Scientist: The target is leukocyte cysteine proteinase inhibitor 1-like, from Ptychodera flava.

Target sequence: MDTDLQDGVLGGWTKPQPPTPEVQEMLTSLKEAIEDKAGIFFDTFEVKTYSTQVASGTNYRIKVHVGDDMYIHVRLFENQKGKINLRSVKINKTDDDMF

Starting minibinder: MTEEERRNRREARRLYRAIRRYAERLEAEGRLTPKQRRRVSIIERRYLRGGPFDRLHILHTRRFEEELKSA

Structure prediction before any mutation:
Amino acid sequence: MDTDLQDGVLGGWTKPQPPTPEVQEMLTSLKEAIEDKAGIFFDTFEVKTYSTQVASGTNYRIKVHVGDDMYIHVRLFENQKGKINLRSVKINKTDDDMF
Amino acid sequence: MTEEERRNRREARRLYRAIRRYAERLEAEGRLTPKQRRRVSIIERRYLRGGPFDRLHILHTRRFEEELKSA
């Protein structure tokens, strides 16, 4: 439904938040899609921090620990019906990189 | 292209060729798991697409090569 160019109402992004079981479960449900988009498979796949932004649904920015000192940044959109769309995956991140 | 990028491209080619040979042997012996087959497909798609071959790809793909070699 939503395109990359359209949001309903834009709030600010939250400050980075610690992982929760709910966000980890949401991320894990998309692991194969994330691997396909990144073209890389992961063994370790753990939320490090995330932030959200209210729009027509909810945008997520998630820093994911993928082993050693390596991280990826994942952006998701959850619509009002709870359907989750993978927006982007960016690799080659360190723990210090801000999303 | 940087020297690191050239090095990674050469290593990605070596890794793909090796993984393909190991995977083909394991498949013929009925010992390639579905998880391994999926990982081979991911590596093959990236290689045939021509990259990119960043450090994360190289490190994880090397670990997979060792896994298949030791199987």
């Amino acid at each position: 439904m939503d395109t990359d160019l359209q949001d309903g109402v834009l709030g600010g992004w939250t400050k980075p938040q610690p992982p929760t079981p709910e966000v980890q479960e949401m991320l894990t449900s998309l692991k194969e899609a994330i691997e396909d988009k990144a073209g890389i498979f992961f063994d370790t796949f753990e939320v490090k921090t995330y932030s959200t932004q209210v729009a027509s649904g909810t945008n997520y920015r998630i820093k994911v620990h993928v082993g050693d000192d390596m991280y990826i940044h994942v952006r998701l959109f959850e619509n009002q019906k709870g359907k989750i769309n993978l927006r982007s995956v960016k690799i080659n991140k360190t723990d210090d990189d801000m999303f | 292209m940087t020297e690191e990028e050239r090095r990674n491209r050469r290593e990605a080619r070596r890794l793909y060729r090796a993984i393909r040979r190991y995977a083909e042997r394991l498949e013929a012996e009925g010992r390639l798991t579905p998880k391994q087959r999926r990982r081979v497909s991911i590596i093959e798609r990236r290689y045939l697409r021509g990259g990119p071959f960043d450090r994360l790809h190289i490190l994880h793909t090397r670990r997979f090569e060792e896994e298949l070699k030791s199987a």

The structures here are computed, as is every verdict on binding, and nothing is measured.

Take L56F. The binder's L56, in helix 3, rests against the target's I40, F42, V66 and M70. How does this variant bind compared with the starting design, our reference?

Colleague: It is predicted to bind about as the reference does, so we keep leucine. Phenylalanine meets the same residues, though the binder's H60 loses touch with the target's F42. This hydrophobic patch seems to accept a ring without rewarding it.

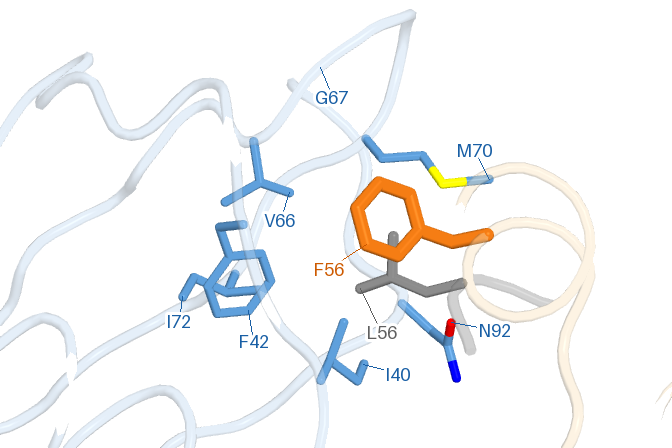
L56F beside the target's I40, F42, V66 and M70, with the old side chain gray, the new one orange and target residues blue. Throughout, dashed lines are the polar contacts of just the one model drawn; some don't hold up in repeat predictions, and the text doesn't count them.

Scientist: Next, L56E with I42L. The binder's I42, in helix 2, lies against the target's G39, I40 and F41. Is binding lower or higher?

Colleague: Far lower in the prediction, with no dependable placement of the binder. Putting glutamate's charge on a hydrophobic patch is the likelier cause, but I42L may contribute.

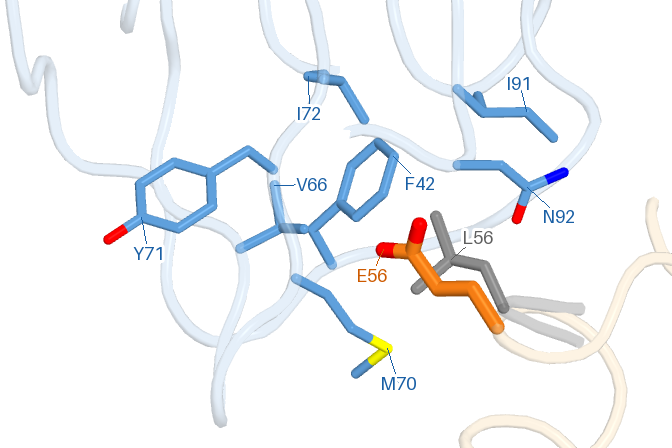
L56E overlaid on the reference pose, near the target's F42, V66 and M70.

Scientist: In helix 2, R38 forms salt bridges with the target's E35 and D36 and a hydrogen bond to its E32 backbone. R39 touches the target's F41 and pairs with its D43. If we make R38E and R39Y, do we lose affinity?

Colleague: Yes, predicted affinity falls steeply, and the docking becomes uncertain. Both positive charges go, and the new glutamate would face acidic residues. Lost attraction and added repulsion could each matter.

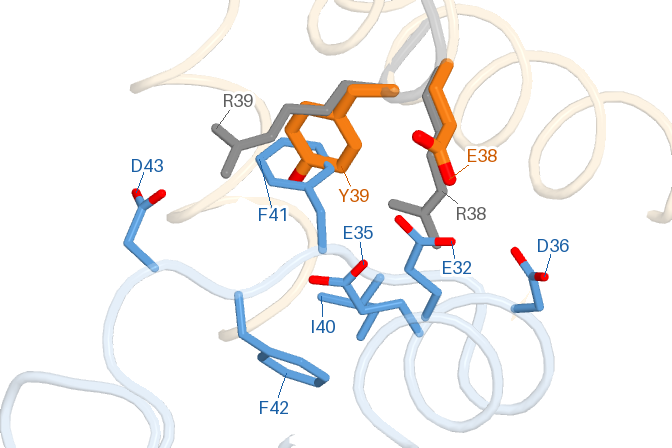
R38E and R39Y overlaid on the reference pose, with the target's E32, E35, D36, F41 and D43.

Scientist: What change in affinity comes from I42E alone, replacing the isoleucine that covers the target's G39, I40 and F41?

Colleague: Predicted affinity drops sharply, and no convincing complex forms. Glutamate probably pays to shed its water against that nonpolar surface, and the target's acidic E35 and D36 are nearby.

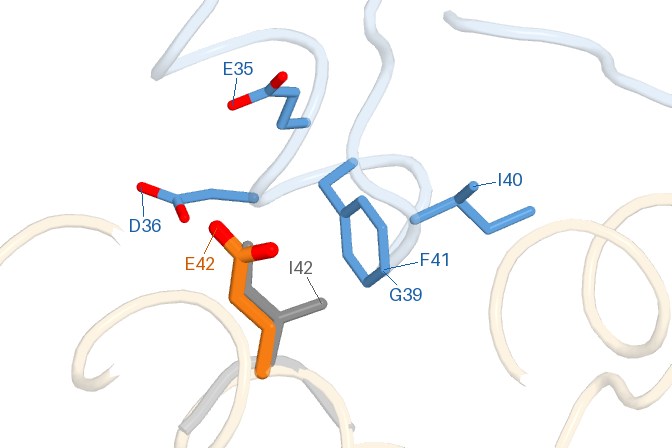
I42E overlaid on the reference pose, with the target's E35, D36, G39, I40 and F41.

Scientist: R38Y replaces the arginine paired with the target's E35 and D36. Would it bind better or worse than the reference?

Colleague: Worse, by prediction, and its position on the target is unclear. Tyrosine can donate a hydrogen bond but cannot form salt bridges, which suggests that this site needs the charge.

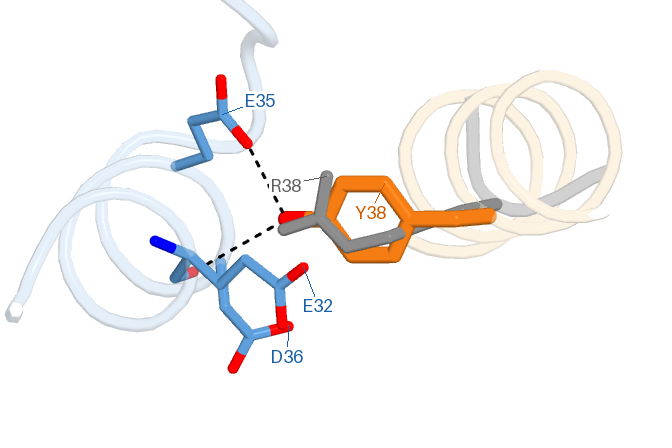
R38Y beside the target's E32, E35 and D36.

Scientist: Would you keep or drop R39V with I42R? Both old residues touch the target's F41, and R39 also pairs with its D43.

Colleague: Drop it; modelled binding suffers badly, with no settled arrangement. Valine cannot make the salt bridge, and arginine brings charge to a hydrophobic contact. Either could be responsible.

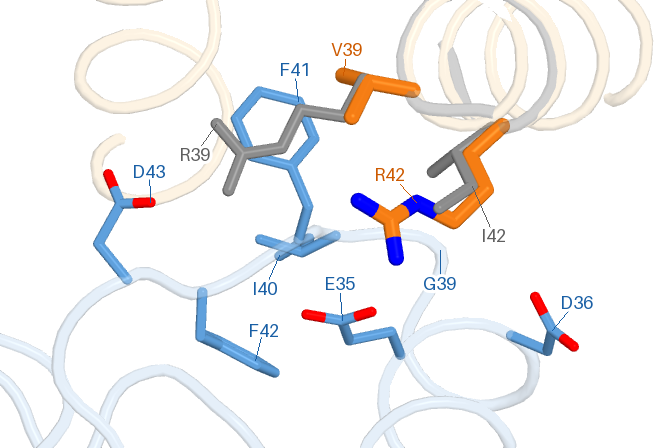
R39V and I42R overlaid on the reference pose, with the target's G39, I40, F41 and D43.

Scientist: Now D54G with L56K. The binder's D54 sits in a loop against the target's N92, and L56 is on the hydrophobic patch. How does this variant compare?

Colleague: It is expected to bind far more weakly, and no pose is trustworthy. Lysine may suit the patch as poorly as glutamate, while glycine may loosen the loop.

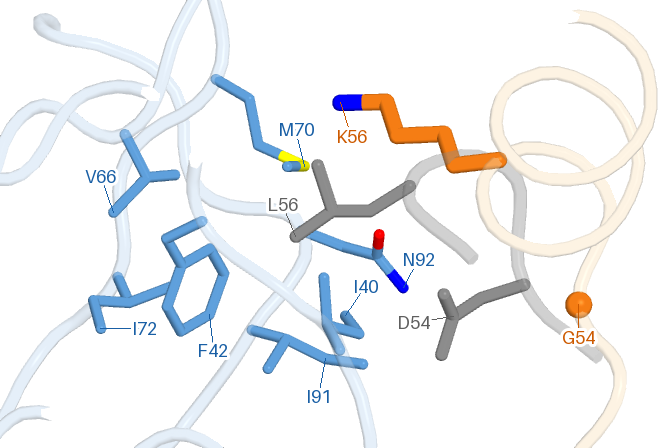
D54G and L56K near the target's I40, F42, M70 and N92.

Scientist: R39H changes the partner of the target's F41 and D43, and R45Y changes a helix 2 residue that only grazes its D36. Is binding lower or higher with both?

Colleague: Lower, as computed, and the placement is unreliable. Histidine is shorter than arginine and mostly neutral, so I suspect the loss of the D43 pairing, though tyrosine may share the blame.

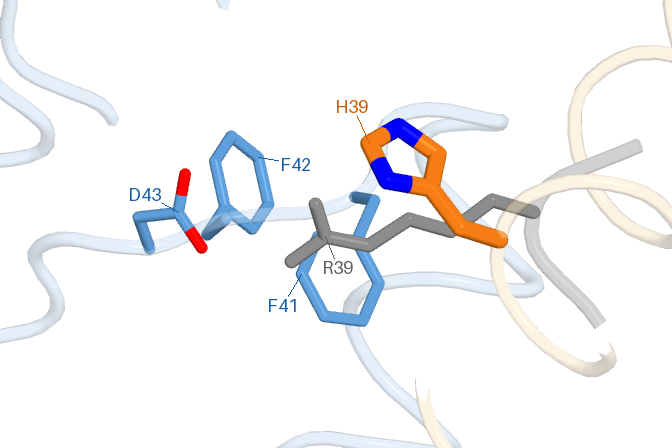
R39H beside the target's F41, F42 and D43.

Scientist: Suppose we make R45H and R55T. R45 brushes the target's D36, and R55, in helix 3, has no lasting contact. Do we lose affinity?

Colleague: Yes, a great deal in the prediction, and the binder finds no clear position. The contacts don't explain this. Losing positive charge near an acidic surface is one possibility.

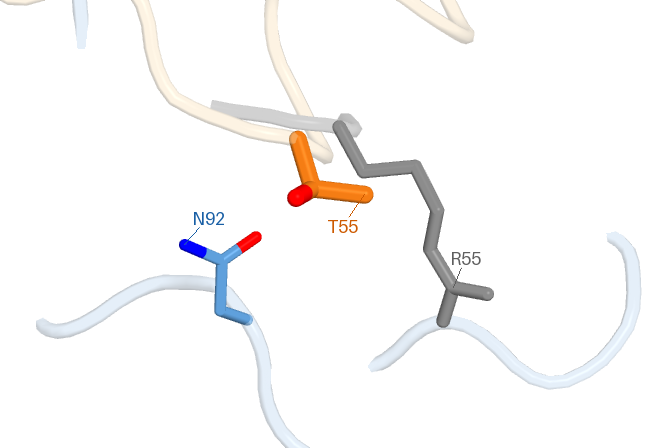
R55T near the target's N92.

Scientist: What does R38M do to affinity, replacing the arginine that engages the target's E32, E35 and D36?

Colleague: Predicted affinity falls a long way, without a credible pose. Methionine is long and flexible like arginine but uncharged. Together with R38Y, this points to the charged, hydrogen-bonding tip as the useful part.

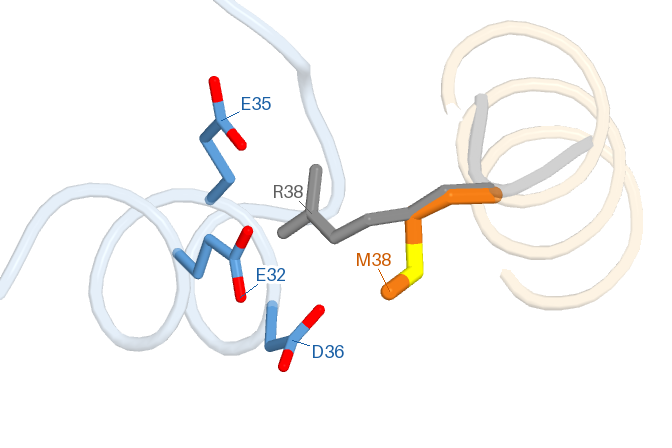
R38M overlaid on the reference pose, with the target's E32, E35 and D36.

Scientist: Consider L56V with H57M. L56 reaches the target's I40, F42, V66 and M70, while its neighbour H57 makes no consistent contact. Better or worse?

Colleague: Worse than the reference, the prediction says, with the docking in doubt. Valine is hydrophobic but may be too short for the patch, and it is less suited to helices. The effect of H57M can't be separated out.

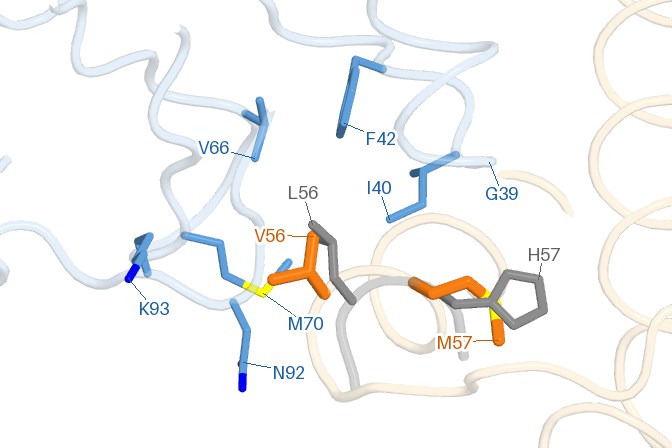
L56V and H57M near the target's I40, F42, V66 and M70.

Scientist: L56H changes the same patch contact, and R63E changes a helix 3 residue with no regular target partner. Keep or drop the pair?

Colleague: Drop it; predicted binding is much weaker, and no orientation is well supported. Since phenylalanine is tolerated at 56, histidine's polarity is a likelier problem than its ring. The charge reversal at 63 may hurt too.

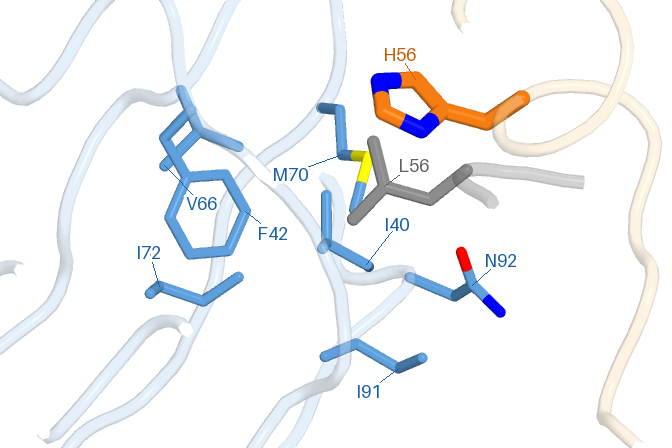
L56H beside the target's I40, F42, V66 and M70.

Scientist: H60, in helix 3, touches the target's F41 and F42 and hydrogen-bonds to the F41 backbone. How does the H60L variant bind?

Colleague: It is predicted to bind far more tightly, and it becomes the reference. Leucine gives up the hydrogen bond but still meets both phenylalanines. A nonpolar side chain apparently gains more among those rings than the polar bond is worth.

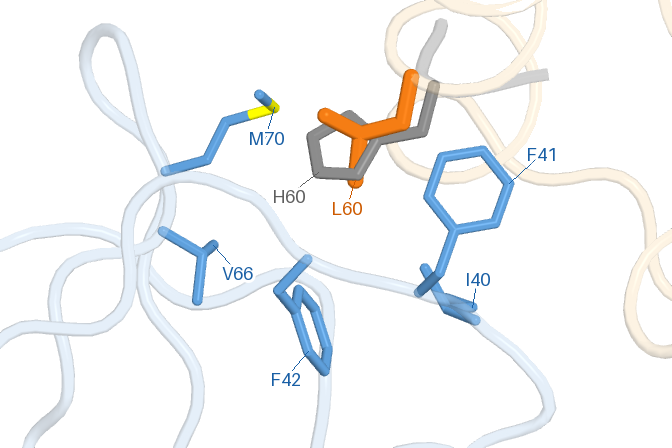
H60L beside the target's I40, F41 and F42.

Scientist: With L60 in place, R45 still just skims the target's D36. Is binding lower or higher after R45Q?

Colleague: Neither; essentially the same by prediction, so arginine stays. Glutamine has no stable contact, and the binder's L56 slips off the target's V66. Position 45 seems to contribute little in this design.

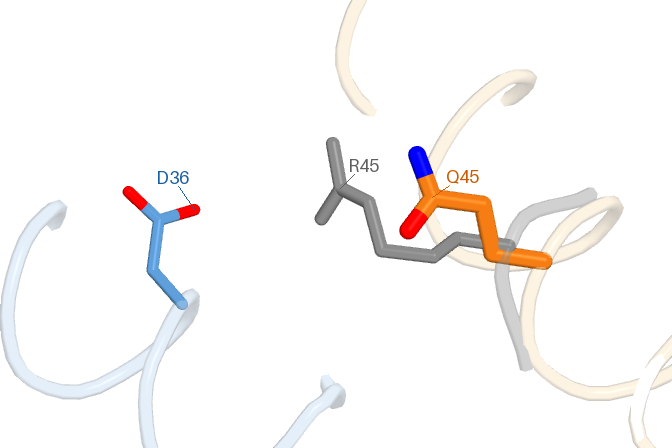
R45Q near the target's D36.

Scientist: In helix 3 of the reference, L59 touches the target's M70 and F64 touches its F41. Do L59G and F64Y together cost affinity?

Colleague: Yes, computed affinity falls. Tyrosine still meets F41, but glycine loses M70. The binder's L56 trades the target's V66 for I91, and its L60 trades F41 for M70. The binder's E67 also approaches the target's like-charged D43. Glycine may both remove packing and weaken the helix, although neither replacement is isolated.

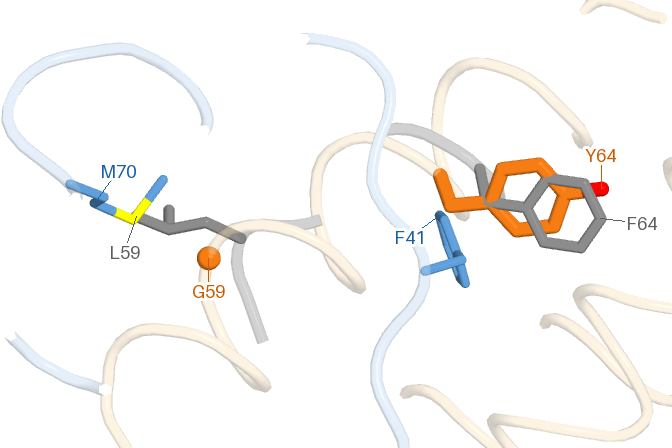
L59G and F64Y with the target's M70 and F41.

Scientist: In this reference, the binder's R63 forms a salt bridge with the target's D68. What happens to affinity with R63Y?

Colleague: Predicted affinity plunges, and the complex is no longer well defined. Tyrosine cannot supply the charge, so that pairing probably matters, though ring bulk could also interfere.

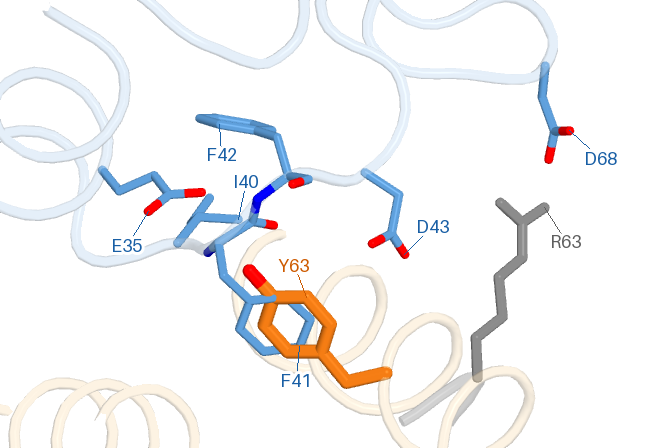
R63Y overlaid on the reference pose, with the target's F41, F42, D43 and D68.

Scientist: The loop residue D54 touches and hydrogen-bonds to the target's N92, while T61, in helix 3, hardly reaches its F41. Would D54T with T61I bind better or worse?

Colleague: Better, as modelled, and both replacements enter the reference. T54 loses the hydrogen bond but contacts the target's I91 and N92, and I61 meets its I40. The binder's K35 and R45 gain salt bridges with the target's D43 and D36 respectively, and a backbone hydrogen bond links the binder's L56 to N92. Meanwhile the binder's R46 loses its hydrogen bond to the target's G39, and L56 and L60 leave the target's V66 and F41. Extra nonpolar contact and the removal of an acid may both help, but neither replacement can take the credit alone.

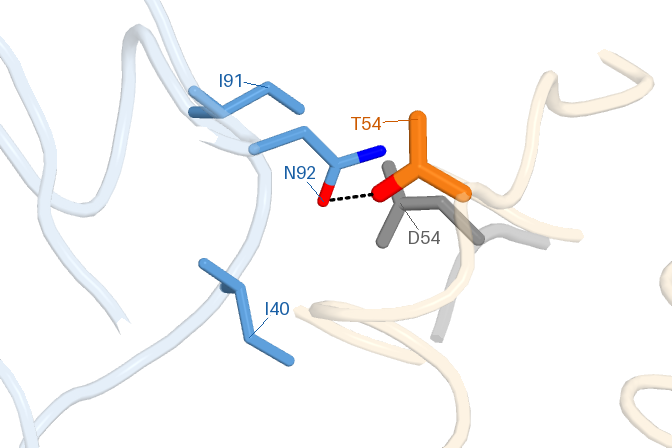
D54T with the target's I40, I91 and N92.

Scientist: R55 now lightly contacts the target's D69 and N92, and R63 pairs with its D68. Would you keep R55Q with R63E?

Colleague: Drop it; expected binding suffers. Q55 only brushes N92, E63 has no steady partner, and the binder's L56 loses the target's I40. The broken salt bridge is a plausible cause, consistent with R63Y, though R55Q also removes a positive charge.

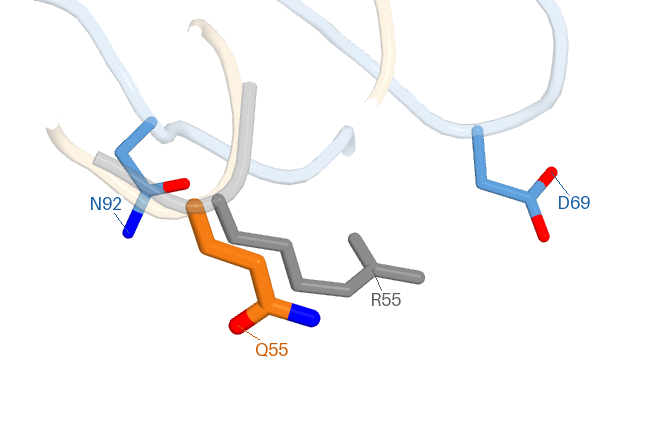
R55Q near the target's D69 and N92.

Scientist: Take R39I with L60M. R39 touches the target's F41, hydrogen-bonds to its F42 backbone and pairs with D43, though it lies near the positive K31. L60 meets the target's I40, F42 and M70. How does the variant bind?

Colleague: Far more weakly than the reference, by prediction. I39 retains only F41 and M60 only I40. The binder's I42 also loses the target's F41, and its I61 loses I40. Missing polar bonds and poorer packing probably combine, in unknown shares.

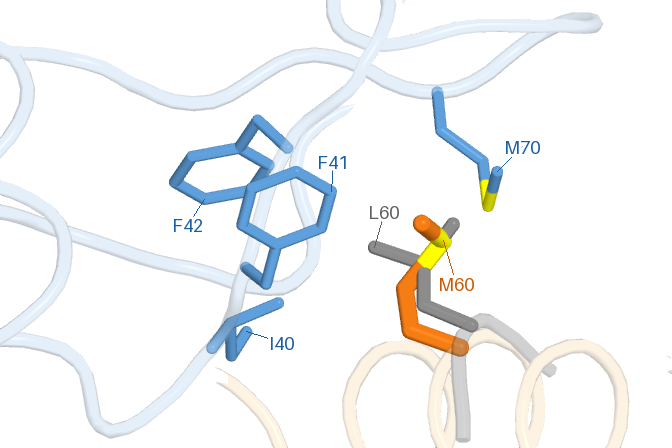
L60M beside the target's I40, F41, F42 and M70.

Scientist: Which design comes out best overall?

Colleague: The one carrying D54T, H60L and T61I. It is predicted to bind far better than the start, with a confidently modelled interface.

Final sequence: MTEEERRNRREARRLYRAIRRYAERLEAEGRLTPKQRRRVSIIERRYLRGGPFTRLHILLIRRFEEELKSA

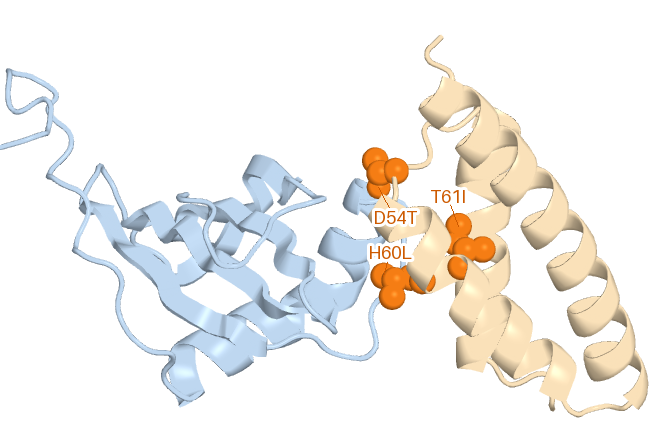
The final complex, with the target pale blue, the binder pale orange and the side chains that differ from the start as orange spheres.

Scientist: So what does this target want from a binder?

Colleague: The predictions favor a hydrophobic centre bordered by positive charge. The target's I40, F41, F42 and M70 form that centre, covered by the binder's I42, I43, L56, L59, L60, I61 and F64. Leucine at 60 is the clearest gain over histidine, and position 56 accepts leucine or phenylalanine. Threonine at 54 and isoleucine at 61 are favored as a pair.

Around the centre, the predictions favor arginine at binder position 38 for the target's E35 and D36, at 63 for its D68, and at 39 for its D43, although 39 only ever changes alongside another position. The binder's K35 and R45 add salt bridges, but their importance is less certain.

Avoid trading the arginines at 38, 39 and 63 for neutral or acidic residues, and avoid charge at 42. On the weaker evidence of paired replacements, also avoid charged, polar or short side chains at 56, and glycine at 59.